Student: The target is 7,8-dihydroneopterin aldolase from Cyanophyceae: MDILHVKGIRGYGYTGYFDAEQSLGQWFEVDLTFWLDLSVAGKSDDLDDTLDYGQAATITQEIIKTSKFKMVERLADAIATAMLDLDPVDKVKVCLTKCQPPIPEFEGEIQLEIVRSRS

The starting antibody Fv, numbered sequentially along each chain, is: VH: EVQLVQSGAEVKKPGASVKVSCKASGYTFKLHNISWVRQAPGQRLEWMGYIVIIINDTKYNEKFTGRVTITRDTSASTAYMELSSLRSEDTAVYYCARHGDTDNPHSPWSLAYWGQGTLVTVSS VL: DIQMTQSPSSLSASVGDRVTITCRASQDISKRLNWYQQKPGKAPKLLLYYASSLQSGVPSRFSGSGSGTDYTLTISSLQPEDFATYFCQQDYSNPFTFGGGTKVEIK

The two are predicted to dock like this:
């Protein structure tokens, strides 16, 4: 099982528990890790036999920008579900970061990491 | 150019359902949200809900929960709104509207482009 | 729900007049306010978003201002084609409520 990373996907999104988060938005960053079989593309040299990682990045950005959830867990799950619909993905890890969480005197970030597989 | 073309006017009896279509063109359909808004004769506009096209996720005005279903068909670049258990007070013009561009944090929740409207008349 | 109150409900004006329409929200909406124009028998058209940002293709005679609960739409020099009903709308929180509208008529 081979691994492909797509890192540093940024989007300005409106997911958050507080009304101000949902109204004003904030920056999110996503790193994706894919478990997939790349042996066919490695032999065929055919774009149709591998993951379109440009599409994966674009879809992820648009989910961040167009979704308005209360929980970052829900946002990460929506991203993972969309990634598993892409061929030839068997398993995905979504690492979602709130870059500037609204916590008084907290200058760090909040990061969620989930793993989902085809059932 | 962005265009939203809605299905034609409908006449329904109380208790029936109606499904209005909204065919989009001039942009990448999955990259923008669509809202549904209605306007009864002489009344203000009333927001019904929106769909996040790319993930097929919906948010509704609580006043319509249980009666309104918003769906989409990405292969046809078409959104749908179905209103069930129709009453005479549901007589209105129903609009679909595409949200503003997502590259500007101030525009994505505005209703930037509108369909021509679909008159739904509910009468016995 | 956030209630949106517009005033006046109607006004009469002459071509060239400066027209001002107000919109009040029942709570602070942090400039999450949009303005639409609707002509009889037509769909609404977005004029302004985020209180003061001009939508592409909208003439610069339209402007908006405000913050907190109080917002205004101004038409600096009324043109014959500006004959319409104008609506405000908040997009701060669900449901995204509209004002009652202001009908602008020619004198």
């Amino acid at each position: 099982m081979d691994i492909l990373h797509v890192k540093g996907i940024r989007g300005y999104g409106y997911t958050g528990y507080f009304d101000a988060e949902q109204s004003l938005g904030q920056w999110f960053e996503v790193d994706l890790t894919f478990w997939l079989d790349l042996s066919v593309a490695g032999k065929s040299d055919d774009l149709d036999d591998t993951l379109d990682y440009g599409q994966a990045a674009t879809i992820t950005q648009e989910i961040i920008k167009t979704s308005k959830f209360k929980m970052v867990e829900r946002l990460a799950d929506a991203i993972a579900t969309a990634m598993l619909d892409l061929d030839p993905v068997d398993k995905v890890k979504v690492c979602l970061t709130k870059c500037q969480p609204p916590i008084p005197e907290f200058e760090g970030e909040i990061q969620l990491e989930i793993v989902r597989s085809r059932s | 150019e962005v265009q939203l073309v809605q299905s034609g006017a409908e006449v329904k009896k109380p208790g029936a359902s109606v499904k209005v279509s909204c065919k989009a063109s001039g942009y990448t359909f999955k990259l923008h949200n669509i809202s549904w808004v209605r306007q009864a004769p002489g009344q203000r506009l009333e927001w019904m809900g929106y769909i996040v096209i790319i993930i097929n996720d919906t948010k509704y005005n609580e006043k319509f929960t249980g009666r309104v279903t918003i769906t989409r068909d990405t292969s046809a670049s078409t959104a749908y709104m179905e209103l069930s258990s129709l009453r005479s007070e549901d007589t209105a013009v129903y609009y679909c509207a595409r949200h503003g561009d997502t590259d500007n944090p101030h525009s994505p929740w505005s209703l930037a482009y509108w369909g021509q409207g679909t008159l739904v008349t509910v009468s016995s | 729900d956030i209630q949106m109150t517009q005033s006046p409900s109607s006004l009469s004006a002459s071509v060239g007049d400066r027209v001002t329409i107000t919109c009040r929200a029942s709570q602070d909406i942090s400039k999450r306010l949009n303005w639409y124009q609707q002509k009889p028998g037509k769909a609404p058209k977005l004029l302004l978003y985020y209180a003061s940002s001009l939508q592409s293709g909208v003439p610069s005679r339209f402007s908006g201002s405000g913050s907190g609960t109080d917002y205004t739409l101004t038409i600096s020099s009324l043109q014959p084609e500006d004959f319409a009903t104008y609506f405000c709308q908040q997009d701060y929180s669900n449901p995204f409520t509209f004002g009652g509208g202001t009908k602008v008529e020619i004198k």

Tutor: Every structure and binding effect here is a computer prediction, not a measurement.

Student: What does heavy Tyr50Lys, in CDR-H2, do?

Tutor: It is predicted to bind far worse. The tyrosine only grazes target Lys68, yet the variant has no reliable pose. Placing one positive charge near another may be the cause.

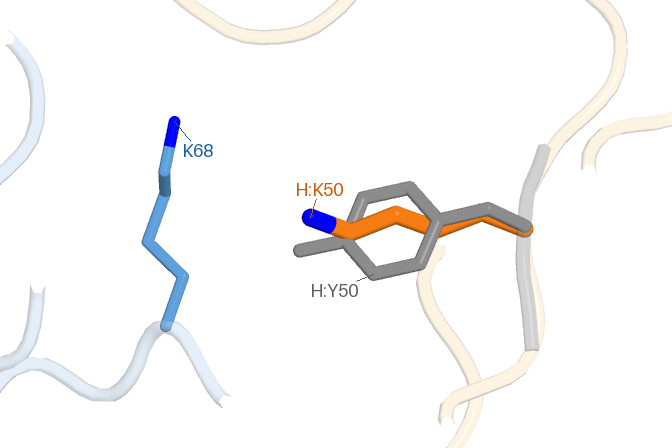
Heavy Tyr50Lys overlaid on the earlier pose near target Lys68, with the old side chain gray, the new orange and the target blue. Here and below, any dashes link polar atoms that lie close in one sampled model; only those that persist from model to model count as bonds in the text.

Student: And light Pro95Arg, in CDR-L3?

Tutor: This swap is expected to help and becomes the incumbent. Neither residue holds a steady target contact, but neighboring light Asn94 gains a hydrogen bond to target Gln22. Removing proline may let the loop adjust.

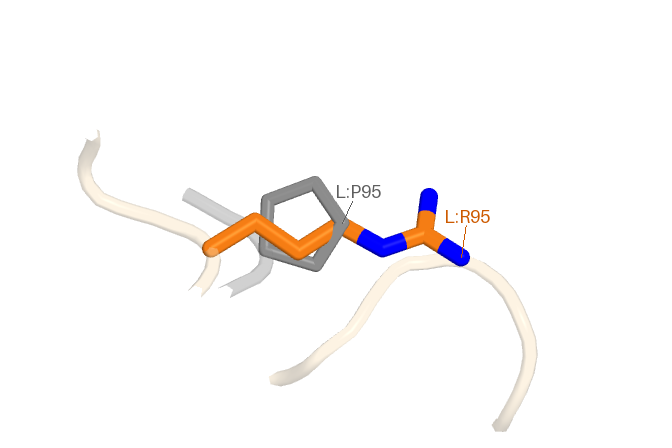
Light Pro95Arg, with no target residue close enough to draw.

Student: What about heavy Val52Gln/Lys59Glu/Thr102Asn with light Arg32Tyr?

Tutor: That is a poorer predicted binder. In CDR-H2, heavy Gln52 adds hydrogen bonds to target Thr66 and Ser67, while heavy Glu59 has no steady contact. Heavy Asn102 keeps threonine's contacts, and light Tyr32 trades a hydrogen bond for packing. Elsewhere, heavy Pro105 loses target Tyr12 and Tyr14. No single swap can be blamed.

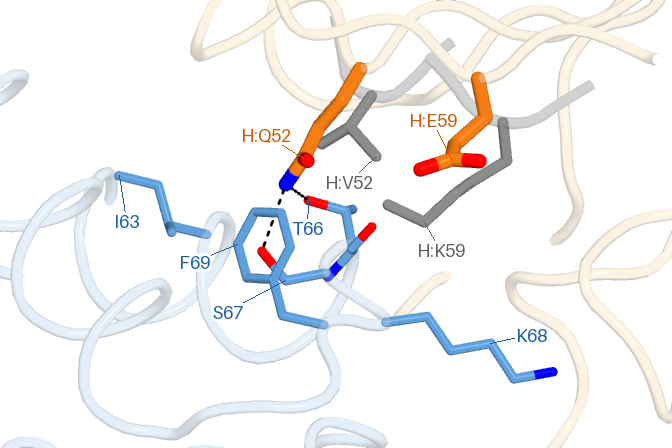
Heavy Val52Gln/Lys59Glu near target Thr66, Ser67, Lys68 and Phe69.

Student: How does heavy Ile54Arg, in CDR-H2, fare?

Tutor: The calculation strongly disfavors it. Isoleucine rests against target Ile59 and Ile63, whereas the variant cannot be placed with confidence. That hydrophobic helix face probably suits a long, charged side chain poorly.

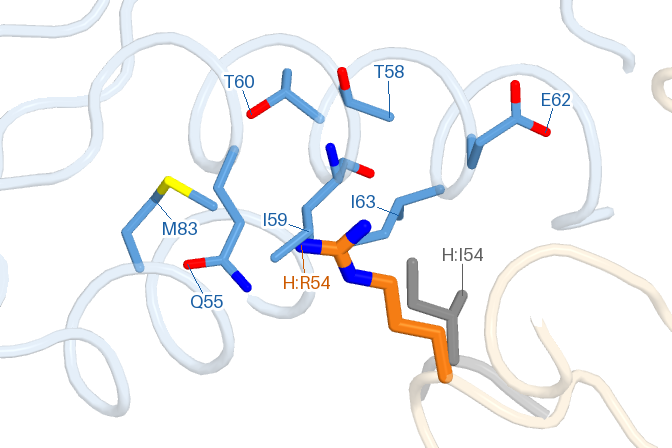
Heavy Ile54Arg overlaid on the earlier pose near target Ile59, Glu62 and Ile63.

Student: And heavy Lys30Tyr/Tyr50Lys/Pro108Ser with light Tyr92Phe?

Tutor: Predicted binding is far worse, with no dependable pose. The original heavy residues only brush the target, while light Tyr92 lies against target Ser23. Heavy Tyr50Lys could suffice to explain this, given its effect alone.

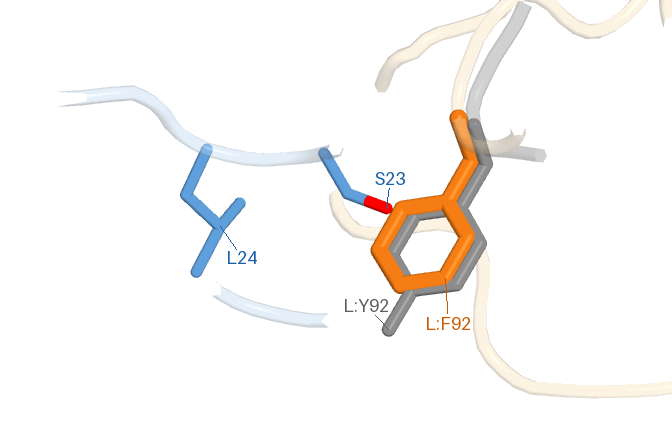
Light Tyr92Phe overlaid on the earlier pose near target Ser23 and Leu24.

Student: What does light Arg32Gln do in CDR-L1?

Tutor: Predicted binding is about the same, so the incumbent stays. Arginine hydrogen-bonds to the backbone of target Ser23 and Leu24, and glutamine keeps only the first bond. Neither the charge nor the second bond seems essential.

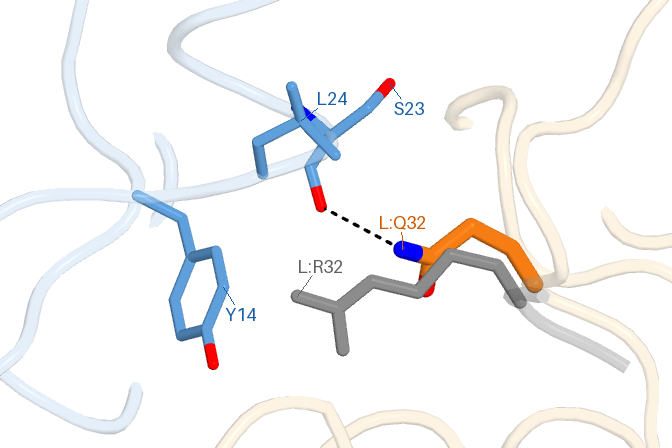
Light Arg32Gln near target Tyr14, Ser23 and Leu24.

Student: What of the trial with heavy Tyr50Ser/Val52Ile/Ile54Leu/Thr102Ala?

Tutor: It is expected to hurt greatly. Heavy Ser50 loses the faint contact with target Lys68, heavy Leu54 exchanges target Ile59 for Glu62, and heavy Ala102 lacks the hydroxyl that bonds to that glutamate. Heavy Ile52 adds contact with target Ser67. Their effects cannot be separated.

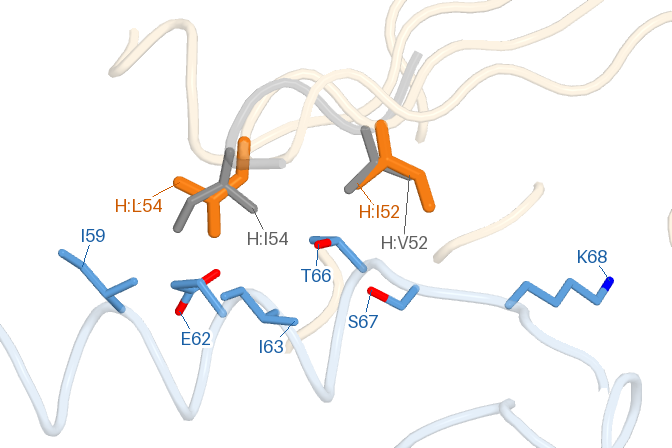
Heavy Val52Ile/Ile54Leu near target Ile59, Glu62, Ile63, Thr66 and Ser67.

Student: And heavy Trp109Phe, in CDR-H3?

Tutor: It is predicted to bind worse. Tryptophan spans target Tyr14, Thr66 and Lys68, but the smaller ring misses Thr66, suggesting that breadth matters. The salt bridge from heavy Asp57 to target Arg74 also disappears.

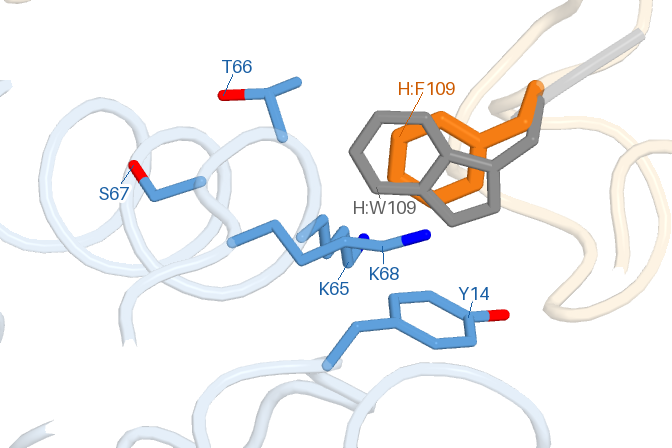
Heavy Trp109Phe near target Tyr14, Thr66 and Lys68.

Student: How about light Tyr92Gly, in CDR-L3?

Tutor: The calculation sees little difference, and tyrosine stays. Glycine gives up the packing and backbone hydrogen bond with target Ser23. New contacts may compensate, including light Ser30 against target Leu24 and light Arg32 bonding to target Tyr14.

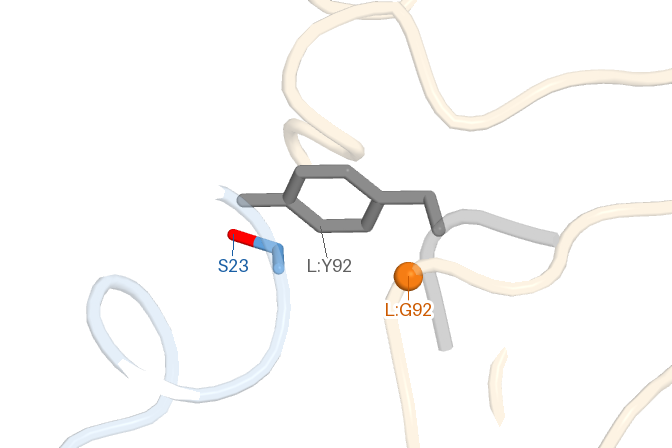
Light Tyr92Gly near target Ser23.

Student: And heavy Lys59Gln, in CDR-H2?

Tutor: It is expected to be neutral and is not kept. Lysine only skims target Lys68 and Phe69, and glutamine makes no lasting contact, so there seems little to lose locally.

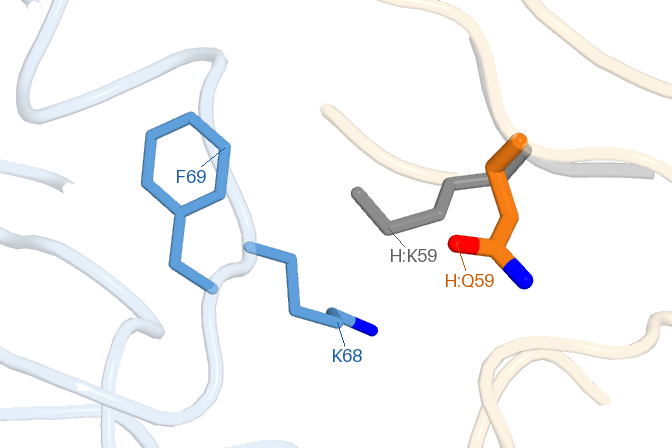
Heavy Lys59Gln near target Lys68 and Phe69.

Student: What does heavy Pro105Ile do in CDR-H3?

Tutor: The prediction is essentially unchanged, so proline remains. Both residues lean on target Tyr12 and hydrogen-bond to target Tyr14 through their own backbone, a bond that need not depend on a particular side chain.

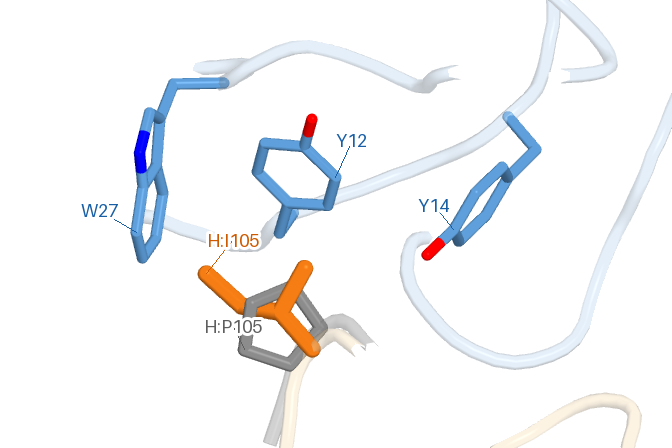
Heavy Pro105Ile near target Tyr12, Tyr14 and Trp27.

Student: And heavy Asp57Gly/Thr102Asp/Pro105Asn with light Tyr92Val?

Tutor: This is a much poorer predicted binder, with no trustworthy pose. Glycine removes the side chain that meets target Phe69 and Arg74, and heavy Asp102 might repel target Glu62, threonine's hydrogen-bond partner. Neither explanation is isolated here.

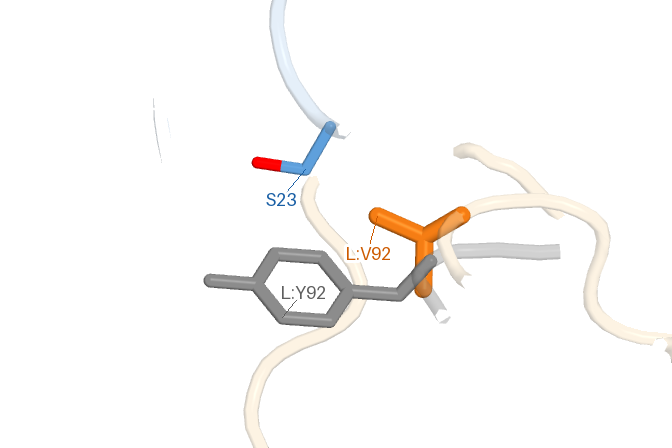
Light Tyr92Val near target Ser23.

Student: How does light Arg32Lys fare?

Tutor: It is favored by the calculation and joins light Pro95Arg in the incumbent. Lysine keeps the bond to the backbone of target Ser23 but not Leu24, and heavy Asp57 loses its salt bridge. Glutamine keeps the same bond without benefit, so the contacts do not explain the gain.

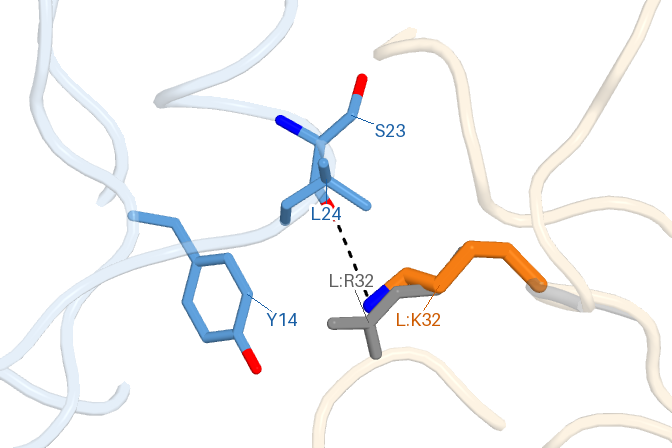
Light Arg32Lys near target Tyr14, Ser23 and Leu24.

Student: And light Tyr92Phe alone?

Tutor: Predicted binding holds level, and the incumbent stands. Phenylalanine preserves both the packing and the backbone hydrogen bond with target Ser23, so the hydroxyl appears dispensable.

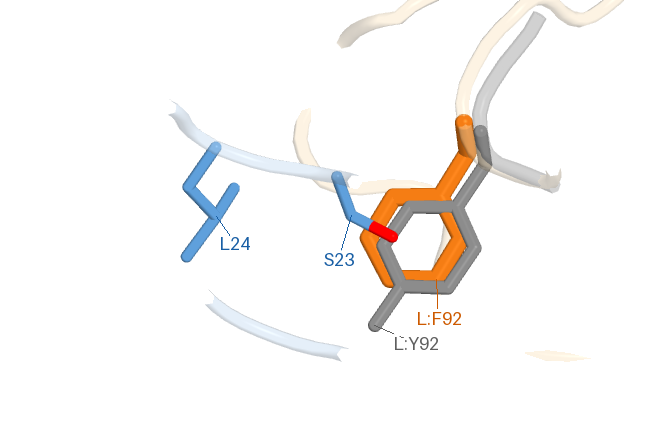
Light Tyr92Phe near target Ser23 and Leu24.

Student: What about heavy Pro105Val?

Tutor: It is expected neither to help nor to hurt, so it is not carried forward. Valine keeps proline's contacts with target Tyr12 and Tyr14 and also reaches target Trp27. Several nonpolar side chains seem to fit here.

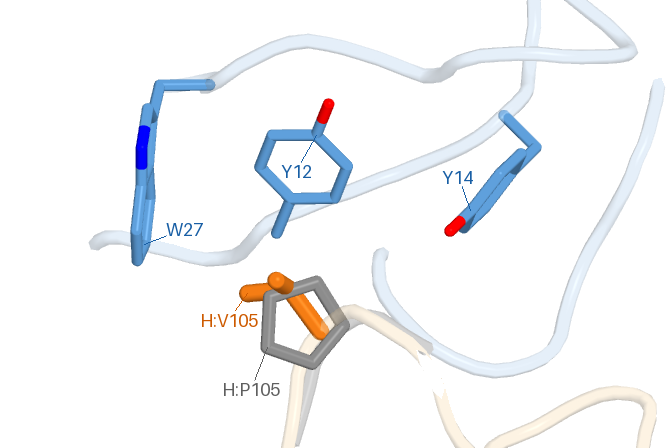
Heavy Pro105Val near target Tyr12, Tyr14 and Trp27.

Student: And heavy Leu31Phe/Val52Thr/Ser107Leu with light Asn94Tyr?

Tutor: This is a better predicted binder, and all four swaps enter the incumbent. In CDR-H1, the larger heavy Phe31 reaches target Thr58 as well as Glu62. Heavy Thr52, shaped like valine, stays against target Thr66, and heavy position 107 still has no steady contact. Light Tyr94 gives up hydrogen bonds to target Gln22 and Lys68. Elsewhere, heavy Asp57 regains its salt bridge and heavy Pro108 settles against target Tyr14. The credit belongs to the set.

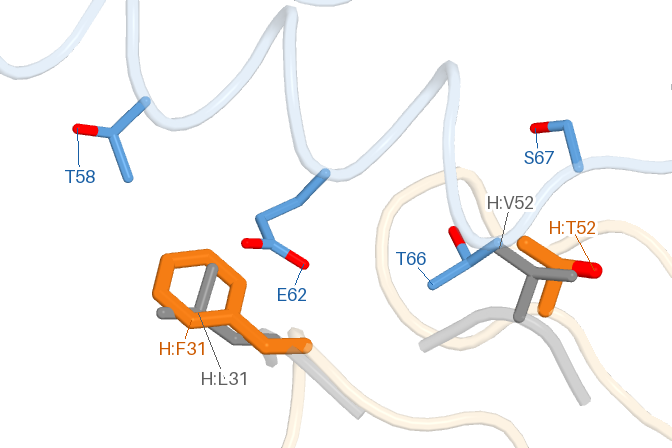
Heavy Leu31Phe/Val52Thr near target Thr58, Glu62, Thr66 and Ser67.

Student: What about heavy Thr102Val/Asp103His/Pro105Gly with light Tyr92His?

Tutor: It is predicted to bind far worse. Heavy Val102 still meets target Lys65, heavy position 103 remains without steady contact, and light His92 still engages target Ser23. Heavy Gly105, however, loses the bond to target Tyr14 and most contact with Tyr12. Glycine may loosen CDR-H3, though this trial cannot single it out.

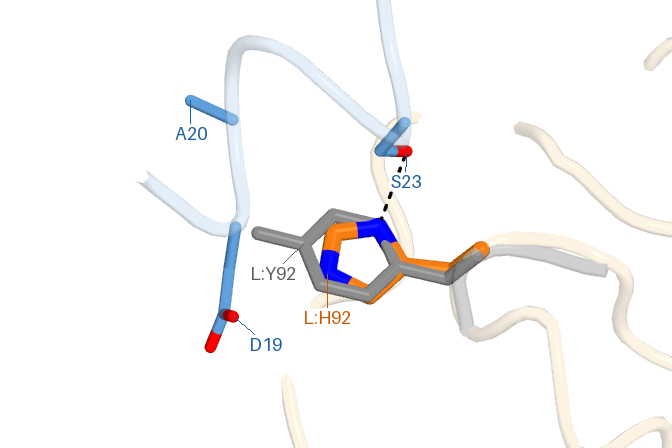
Light Tyr92His near target Asp19, Ala20 and Ser23.

Student: Which design is best overall?

Tutor: The one carrying heavy Leu31Phe/Val52Thr/Ser107Leu and light Arg32Lys/Asn94Tyr/Pro95Arg. It has a confidently modelled interface and is predicted to bind far better than the start: VH: EVQLVQSGAEVKKPGASVKVSCKASGYTFKFHNISWVRQAPGQRLEWMGYITIIINDTKYNEKFTGRVTITRDTSASTAYMELSSLRSEDTAVYYCARHGDTDNPHLPWSLAYWGQGTLVTVSS VL: DIQMTQSPSSLSASVGDRVTITCRASQDISKKLNWYQQKPGKAPKLLLYYASSLQSGVPSRFSGSGSGTDYTLTISSLQPEDFATYFCQQDYSYRFTFGGGTKVEIK

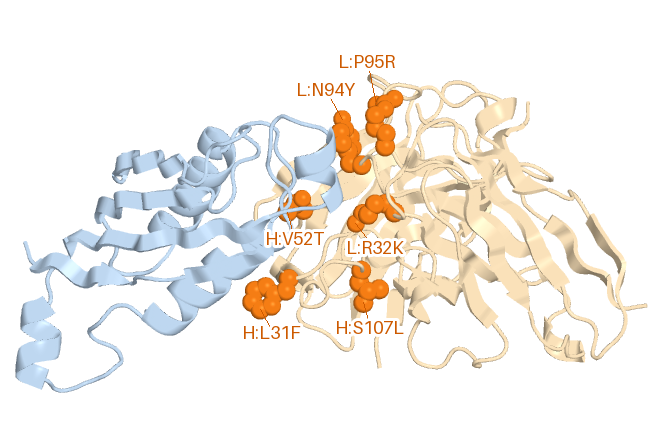
The final complex, with the target pale blue, the binder pale orange and side chains that differ from the start as orange spheres.

Student: What does this target want from a binder?

Tutor: The predictions favor nonpolar packing along its helices: heavy Phe31 on target Thr58 and Glu62, heavy Ile54 on target Ile59 and Ile63, and heavy Ile55 on target Ile63, Ala78 and nearby Phe69. A compact residue at heavy 52 covers target Thr66. Polar contacts accompany these, with heavy Asn33 and Lys59 bonding to the target backbone and heavy Asp57 pairing with target Arg74.

Around target Tyr12 and Tyr14, they favor tryptophan at heavy 109 and proline, valine or isoleucine at heavy 105. Beside target Ser23, lysine is preferred at light 32, while light 92 is tolerant. Arginine is favored over proline at light 95, apparently indirectly.

They argue against positive charge at heavy 50 or 54 and a smaller ring at heavy 109. Glycine at heavy 57 or 105 and aspartate at heavy 102 are also suspect, though that evidence comes only from combined swaps.